Minibinder design against a Cellulomonas saccharopine dehydrogenase-like C-terminal domain-containing protein

Target sequence: MEVLNYFQVIAAPVPTARRLSADRDFVRKLRFTPGWRDDAPAIEWQLQIDQPTDWVRTIDQARAVSPAVREVVEPLLGPDDEVQWIPATVRTREGEPLPYWVMHFPHPVDIYDEDRTIRGASPIPMSAALSAAKLEGHTVVPGPLTSYTYLAEPVLKAMQQRGLTGYSIEKRHRPQ

Starting binder sequence: NIMTESQKYWRRFAIDVAEFAVFYGEDEDEMAAYAVEDFKKMGVSDEEIKELIKDYRKEVEELK

Folding the sequences together gives this model.
């Protein structure tokens, strides 16, 4: 079986978008709250940079992404991937409201190769290693409890081909 | 202030631990001790550990 490389991705380290919506708890807790959500409040951020990016660095560490990211990612999801696209608004520095999405994973998948993952006393792995068997059927998965998103190489390449901006590739993984 | 890639990684780790502690209702001192143990296991210097724990505690307070 040919094993795809995966890329650990996070929003690029630019000034964070400031929360404008009143309810801070929904978005901040989202990656810790499993299940499909039908209770999303208004979600809104204010950019602190001049040019909107496709992956937005938010104060809430949310996976806030542009419609262009959804257009690339959604058709490339694996058959077992579950993603809920929760509507959000990102305001430009001039105040223009732009439609965005929060990329929510209602059922985070166990993706770690426990023989090679370095864990300590805390619940967050100190150094993650990915399992090819556990990733079967997936192309886009979160690091459970973390802000990281793991993208299979075809997904990342499609994002790069479209010129999408605002993410940082932290590490390349070859699952085993 | 210029951080190395390693320093950025461990800072993110400390923040993730803080979020876990607050949102799961864990004892923040106990979770700090776990993080210190983990940093030492990975060879993080005592000086950097002190800064990481400051970042952890600041984040815990901001999340409350």
């Amino acid at each position: 079986m040919e094993v795809l490389n995966y890329f650990q991705v996070i929003a690029a380290p630019v000034p964070t978008a400031r929360r404008l919506s009143a309810d801070r708890d929904f978005v901040r807790k989202l990656r810790f709250t499993p299940g499909w959500r039908d209770d999303a409040p208004a979600i809104e951020w204010q950019l602190q940079i001049d040019q909107p990016t496709d992956w937005v660095r938010t104060i809430d560490q949310a996976r806030a992404v542009s419609p262009a990211v959804r257009e690339v990612v959604e058709p490339l999801l694996g058959p077992d991937d579950e993603v809920q696209w929760i509507p959000a608004t990102v305001r430009t520095r001039e105040g223009e409201p732009l439609p965005y999405w929060v990329m929510h994973f209602p059922h985070p998948v166990d993706i770690y190769d426990e023989d090679r993952t370095i864990r300590g006393a805390s619940p967050i792995p100190m150094s993650a290693a990915l399992s090819a068997a556990k990733l079967e059927g997936h192309t886009v998965v979160p690091g459970p409890l973390t802000s990281y998103t793991y993208l299979a190489e075809p997904v990342l390449k499609a994002m790069q081909q479209r010129g999408l901006t605002g993410y940082s590739i932290e590490k390349r993984h070859r699952p085993q | 202030n210029i951080m190395t890639e390693s320093q950025k990684y461990w800072r993110r780790f400390a923040i993730d631990v803080a979020e876990f502690a607050v949102f799961y209702g864990e004892d923040e001192d106990e979770m700090a001790a776990y993080a210190v143990e983990d940093f030492k296991k990975m060879g993080v210097s005592d000086e950097e550990i002190k800064e990481l724990i400051k970042d952890y505690r600041k984040e815990v307070e901001e999340l409350k």

All structures and binding effects described here are computed predictions, not measurements.

1. The first candidate combines Asp38→Asn and Leu63→Lys. Binder Asp38, in helix 2, packs against target Gly120, Ala121 and Met126 and hydrogen-bonds to Ser122 and the Ala121–Ser122 backbone. Binder Leu63, in helix 3, grazes target Arg24 and Arg28. The predicted interaction loses strength against the starting design, which remains the reference. No reliable binding pose emerges. Asn may accept the loop's hydrogen bonds less well, and Lys brings positive charge near arginines, but the effects cannot be separated.

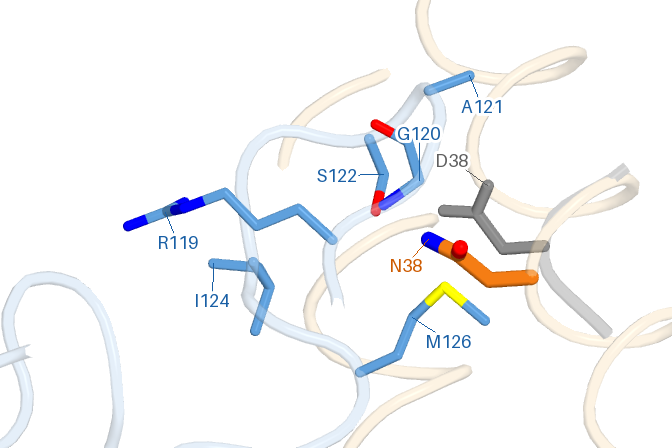
Asp38→Asn laid onto the earlier pose near target Gly120, Ala121, Ser122 and Met126, with the old side chain gray, the new one orange and target residues blue. Throughout, dashed lines are the polar contacts of just the one model drawn; the text follows the consensus of the predictions, so the two can differ.

2. Asp38→Phe alone replaces the carboxylate that bonds to the target's Ala121–Ser122 loop. This change lowers predicted affinity and is dropped. The binder cannot be placed with confidence, probably because a bulky ring crowds the loop and supplies none of its hydrogen bonds.

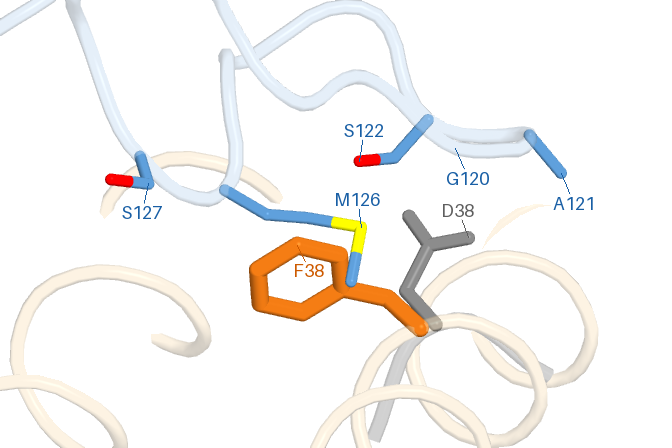
Asp38→Phe laid onto the earlier pose beside target Ala121, Ser122 and Met126.

3. Glu37→Phe alters a helix 2 residue that only brushes target Ala121. With this change, the target is expected to be held about equally tightly, so the reference stays. Phe makes the same marginal contact, suggesting that the ring finds little surface to cover here.

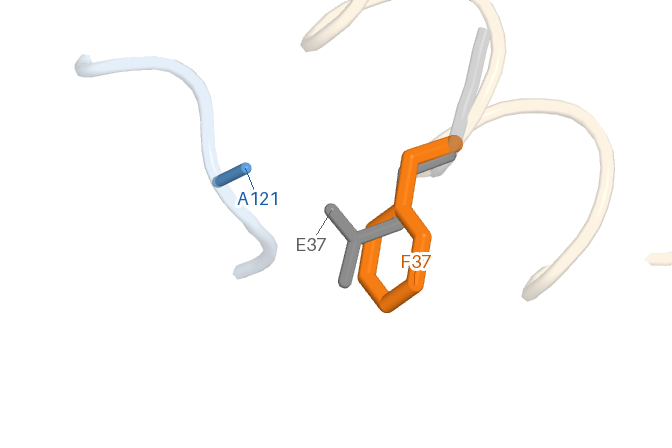
Glu37→Phe next to target Ala121.

4. Asp16→Tyr changes a helix 1 residue that rests against target Ile124 and Thr146. The modelled interaction is weaker than that of the reference, and Asp stays. The candidate has no dependable pose; Tyr may be too large for a space that fits a short polar side chain.

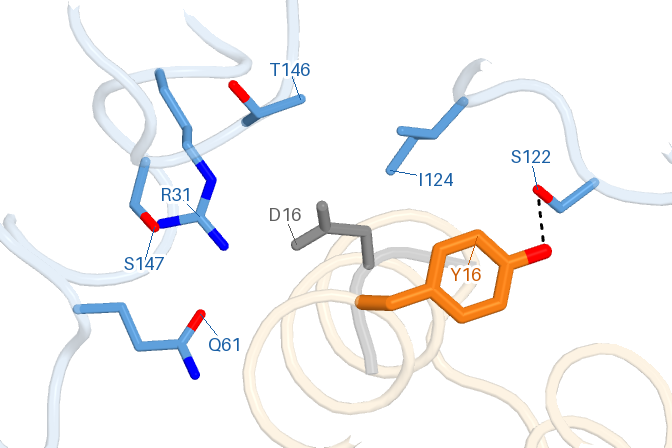
Asp16→Tyr with target Arg31, Ile124, Thr146 and Ser147.

5. This candidate pairs Glu19→Asp with Asp38→Glu. Binder Glu19, in helix 1, forms a salt bridge with target Arg31, hydrogen-bonds to Gln61 and packs on Phe32, while binder Asp38 holds the Ala121–Ser122 loop. Together the changes reduce predicted affinity, and neither is kept. The pose is again uncertain. Both charges are preserved, so altered reach is a plausible cause, though either position could be responsible.

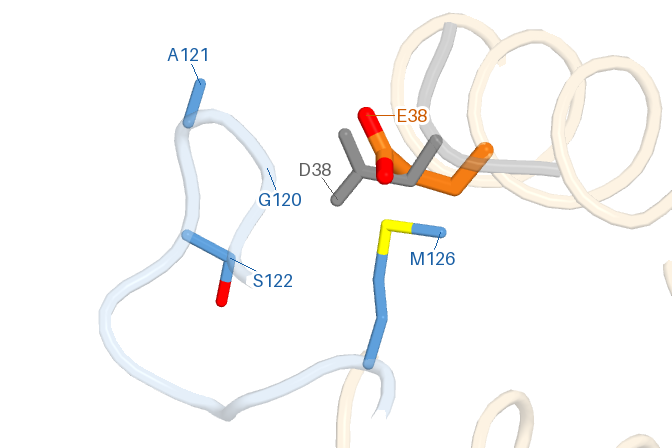
Asp38→Glu beside target Gly120, Ala121, Ser122 and Met126.

6. Glu62→Arg reverses a charge in helix 3, where the binder lightly touches target Arg24 and Arg28. The computed hold on the target is about as tight as before, and the reference is retained. The new Arg hydrogen-bonds to the backbone of target Ile59 but sits near the like charge of Arg28, so gain and repulsion may cancel.

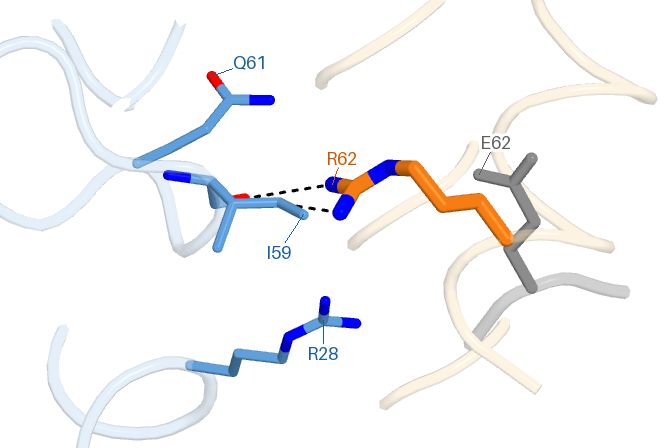
Glu62→Arg near target Arg28, Ile59 and Gln61.

7. Tyr34→Leu shrinks a helix 2 side chain that lies against target Ala121 and Ser122. The predicted interaction gains greatly in strength, and this candidate becomes the reference. Leu packs on Ala121 only, while binder Asp38 loses its hydrogen bonds to target Ser122 and binder Asp16 leaves target Ile124. These losses do not explain the gain. A compact, helix-favoring side chain may simply sit more comfortably against the loop.

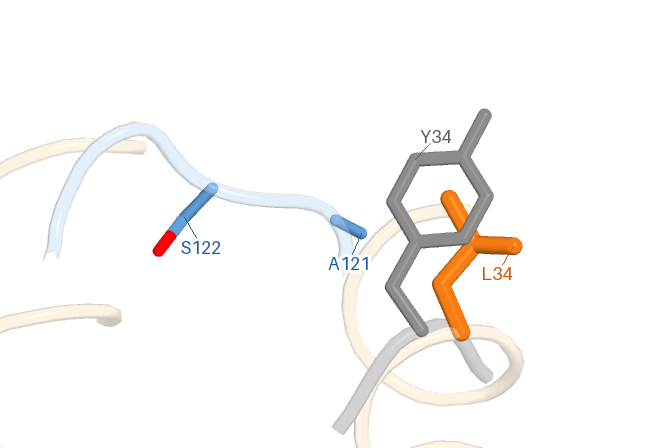
Tyr34→Leu against target Ala121 and Ser122.

8. Tyr9→Leu and Glu19→Asp both fall in helix 1. In the reference, binder Tyr9 hydrogen-bonds to the backbone of target Met126 and packs on Tyr148; binder Glu19 forms salt bridges with target Arg28 and Arg31 and touches Phe32. The pair sharply lowers predicted affinity and is discarded. Leu makes no lasting target contact, and Asp keeps the Arg31 bridge but now lies against Ile124 and Thr146. The binder shifts, and its Trp10 and Arg12 leave target Met126 and Ile10, respectively. That rearrangement may account for the loss, but it cannot be assigned to either change.

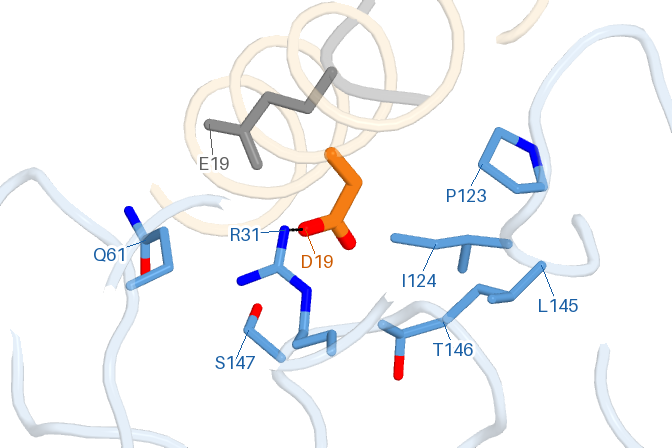
Glu19→Asp among target Arg31, Ile124 and Thr146.

9. Tyr9→Phe removes just the hydroxyl from the binder residue that bonds to the target's Met126 backbone and touches Tyr148. The target is predicted to be held more weakly, so the reference stands. Phe packs on Met126 without the hydrogen bond or the Tyr148 contact, and binder Asp16 returns to target Ile124. In this setting, a large ring at position 9 seems to benefit from a polar tip.

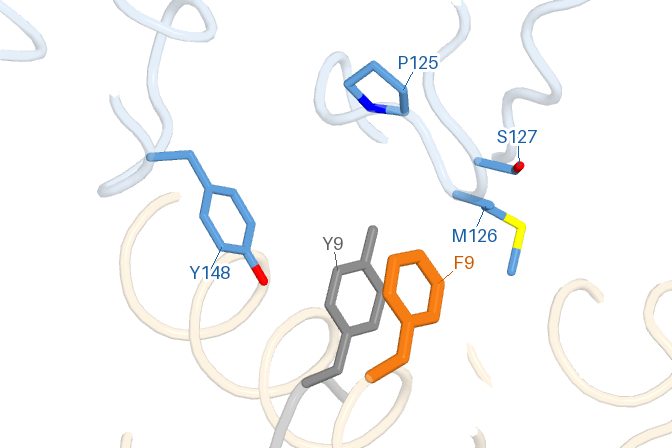
Tyr9→Phe near target Met126 and Tyr148.

10. Glu59→Arg replaces a helix 3 residue that forms a salt bridge with target Arg28. The modelled interaction keeps roughly the strength of the reference, and the change is not carried forward. Arg instead hydrogen-bonds to the backbone of target Ile59, while binder Glu62 loses a backbone hydrogen bond with target Arg24. The polar contacts along this edge appear to be interchangeable or of little weight.

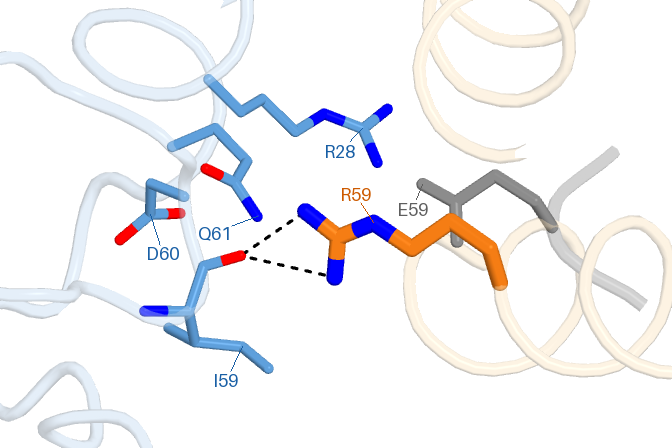
Binder Glu59→Arg with target Arg28, Ile59 and Gln61.

11. Met42→Phe changes a helix 2 residue that packs on target Ile118 and Met126. Predicted affinity falls steeply, and Met is retained. No trustworthy pose is found. Both side chains are hydrophobic, so shape is the likely problem: flexible Met can adapt to a space that a rigid ring may not fit.

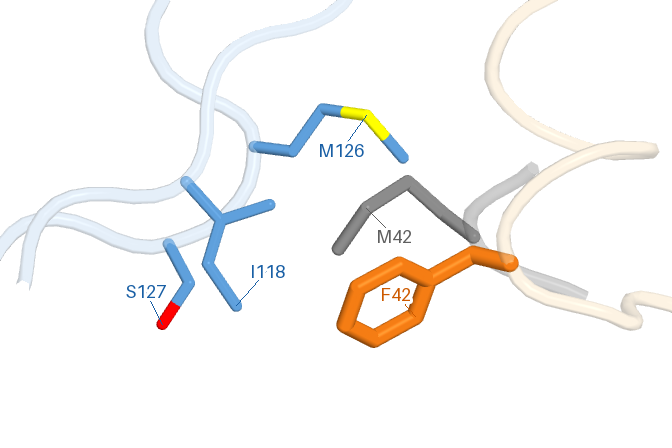
Met42→Phe beside target Ile118 and Met126.

12. Phe13→His alters the helix 1 ring that covers target Ile124, Pro125 and Met126. With it, the target is expected to be held far more tightly, and the candidate becomes the reference. His keeps the Ile124 and Met126 contacts but leaves Pro125. Binder Asp16 trades a salt bridge with target Arg31 for packing and a hydrogen bond with Tyr148, and binder Val17 gains contact with Ile124. The smaller, more polar ring may let helix 1 settle better along this surface.

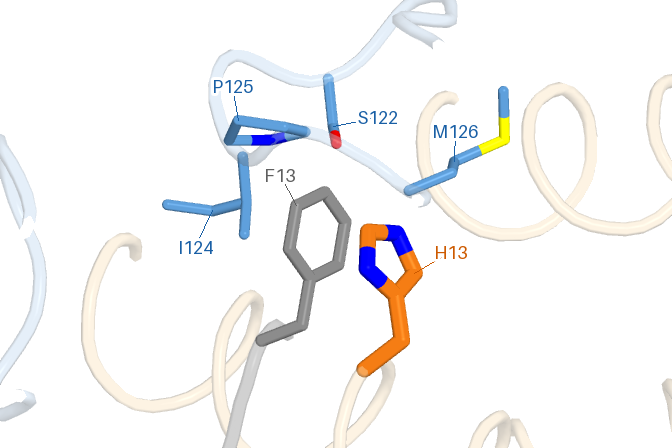
Phe13→His over target Ile124, Pro125 and Met126.

13. Val17→Leu enlarges a helix 1 side chain in contact with target Ile124. The computed interaction loses strength against the reference, so Val stays. Leu still touches Ile124, and binder Phe39 gains contact with target Met126, but binder Phe23 and Lys41 lose their packing on target Arg31 and Met126, respectively. The extra bulk may nudge neighboring contacts out of place.

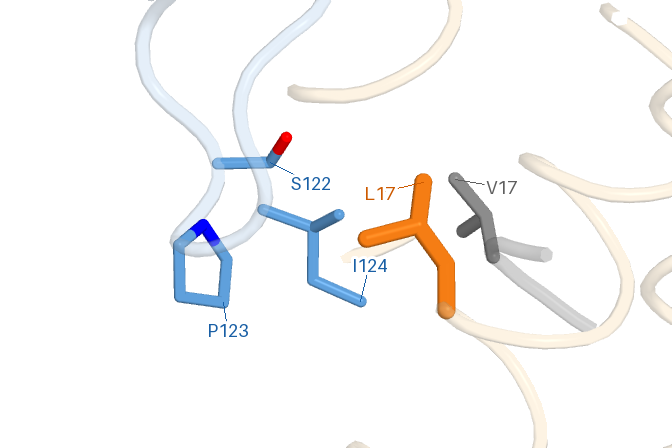
Val17→Leu near target Pro123 and Ile124.

14. This candidate combines Gly25→Leu and Asp38→Asn. Binder Gly25 sits in a loop and has no persistent target contact. In the current reference, binder Asp38 packs on target Gly120 and Met126 and bonds to both Ala121 and Ser122. The changes greatly lower predicted affinity and are set aside. No convincing pose results. Asn again removes the charge at position 38, but Leu could also strain a turn that needs glycine's flexibility, so the cause remains open.

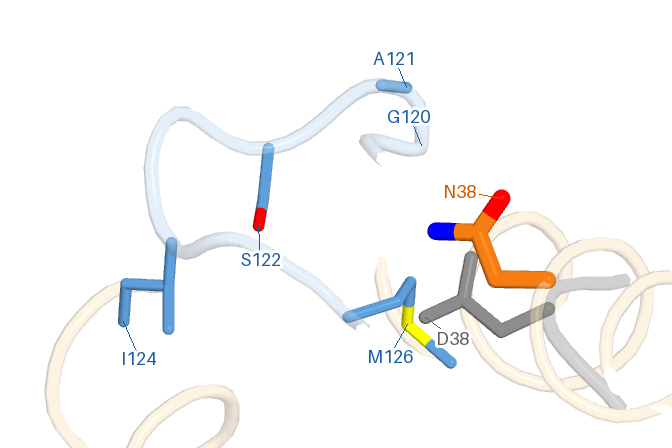
Asp38→Asn beside target Gly120, Ala121, Ser122 and Met126.

15. Phe23→Trp enlarges a helix 1 ring lying among target Arg28, Arg31, Phe32, Asp60 and Gln61. The modelled hold on the target is weaker, and the reference is unchanged. Trp keeps Arg28 and Phe32 but exchanges the others for Asp25 and Lys29. Binder Asp16 and Val17 lose target Tyr148 and Ile124, respectively, and binder Arg12 approaches the like charge of target Arg57. The larger ring probably unseats the helix.

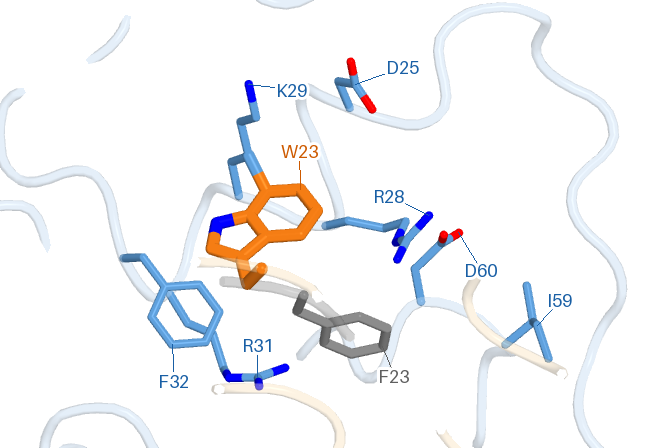
Phe23→Trp among target Asp25, Arg28, Lys29, Arg31 and Phe32.

16. Tyr9→Val and Glu19→His come together in helix 1. Binder Tyr9 packs on target Met126 and bonds to its backbone; binder Glu19 forms a salt bridge with target Arg31, touches Gln61 and hydrogen-bonds to Ser147. The predicted interaction gains strength, and this candidate becomes the reference. Val has no sustained target contact and His only packs on Gln61, while binder Arg12 gains a hydrogen bond to target Tyr148 and binder Met42 leaves target Ile118. The new bond may help, but the contacts do not fully explain the gain, and neither change can take sole credit. The polar contacts of Tyr9 and Glu19 appear dispensable in this combination.

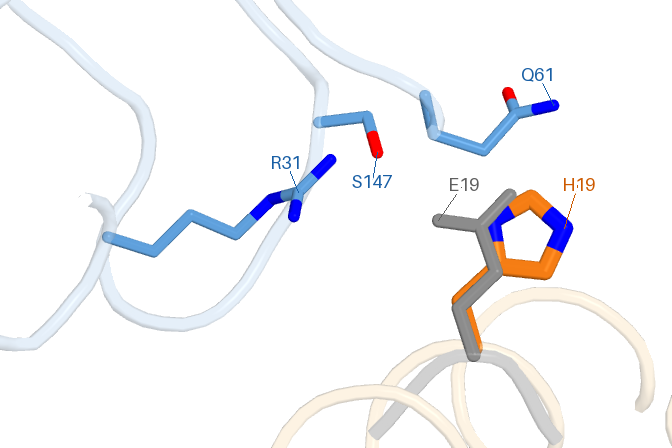
Glu19→His with target Arg31, Gln61 and Ser147.

The best design overall is candidate 16, which carries Tyr9→Val, Phe13→His, Glu19→His and Tyr34→Leu. It has a confidently modelled interface and is predicted to bind far more strongly than the starting design.

Final binder sequence: NIMTESQKVWRRHAIDVAHFAVFYGEDEDEMAALAVEDFKKMGVSDEEIKELIKDYRKEVEELK

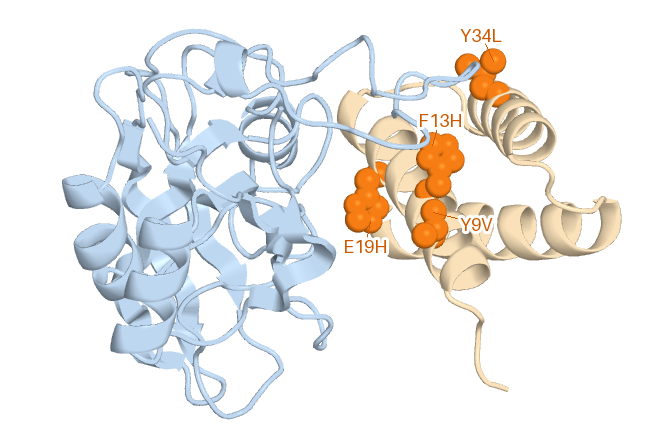
The whole final complex, with the target pale blue, the binder pale orange and the side chains that differ from the start as orange spheres.

The predictions favor a binder that fits closely around the target's loop from Arg119 to Met126. On helix 1, His13, Val17 and Phe20 cover target Ile124, with a small polar ring preferred at 13 and a compact hydrophobic residue at 17. Binder Arg12 and Asp16 hydrogen-bond to target Tyr148, while binder Phe23 and Tyr24 lie against the patch around target Arg31. On helix 2, the predictions favor Leu34 against target Ala121, Asp38 bonding to Ala121 and Ser122, and flexible Met42 on Met126. Binder Met31 packs on target Pro123, and Lys41 bonds to the Arg119 backbone.

Added bulk is the main thing to avoid, as it weakens predicted binding at binder positions 16, 17, 23, 38 and 42. Every candidate that replaces Asp38 fares worse, although only Phe is tested alone. Val9 and His19 are supported only as a pair, and the changes tried at 37, 59 and 62 make little predicted difference.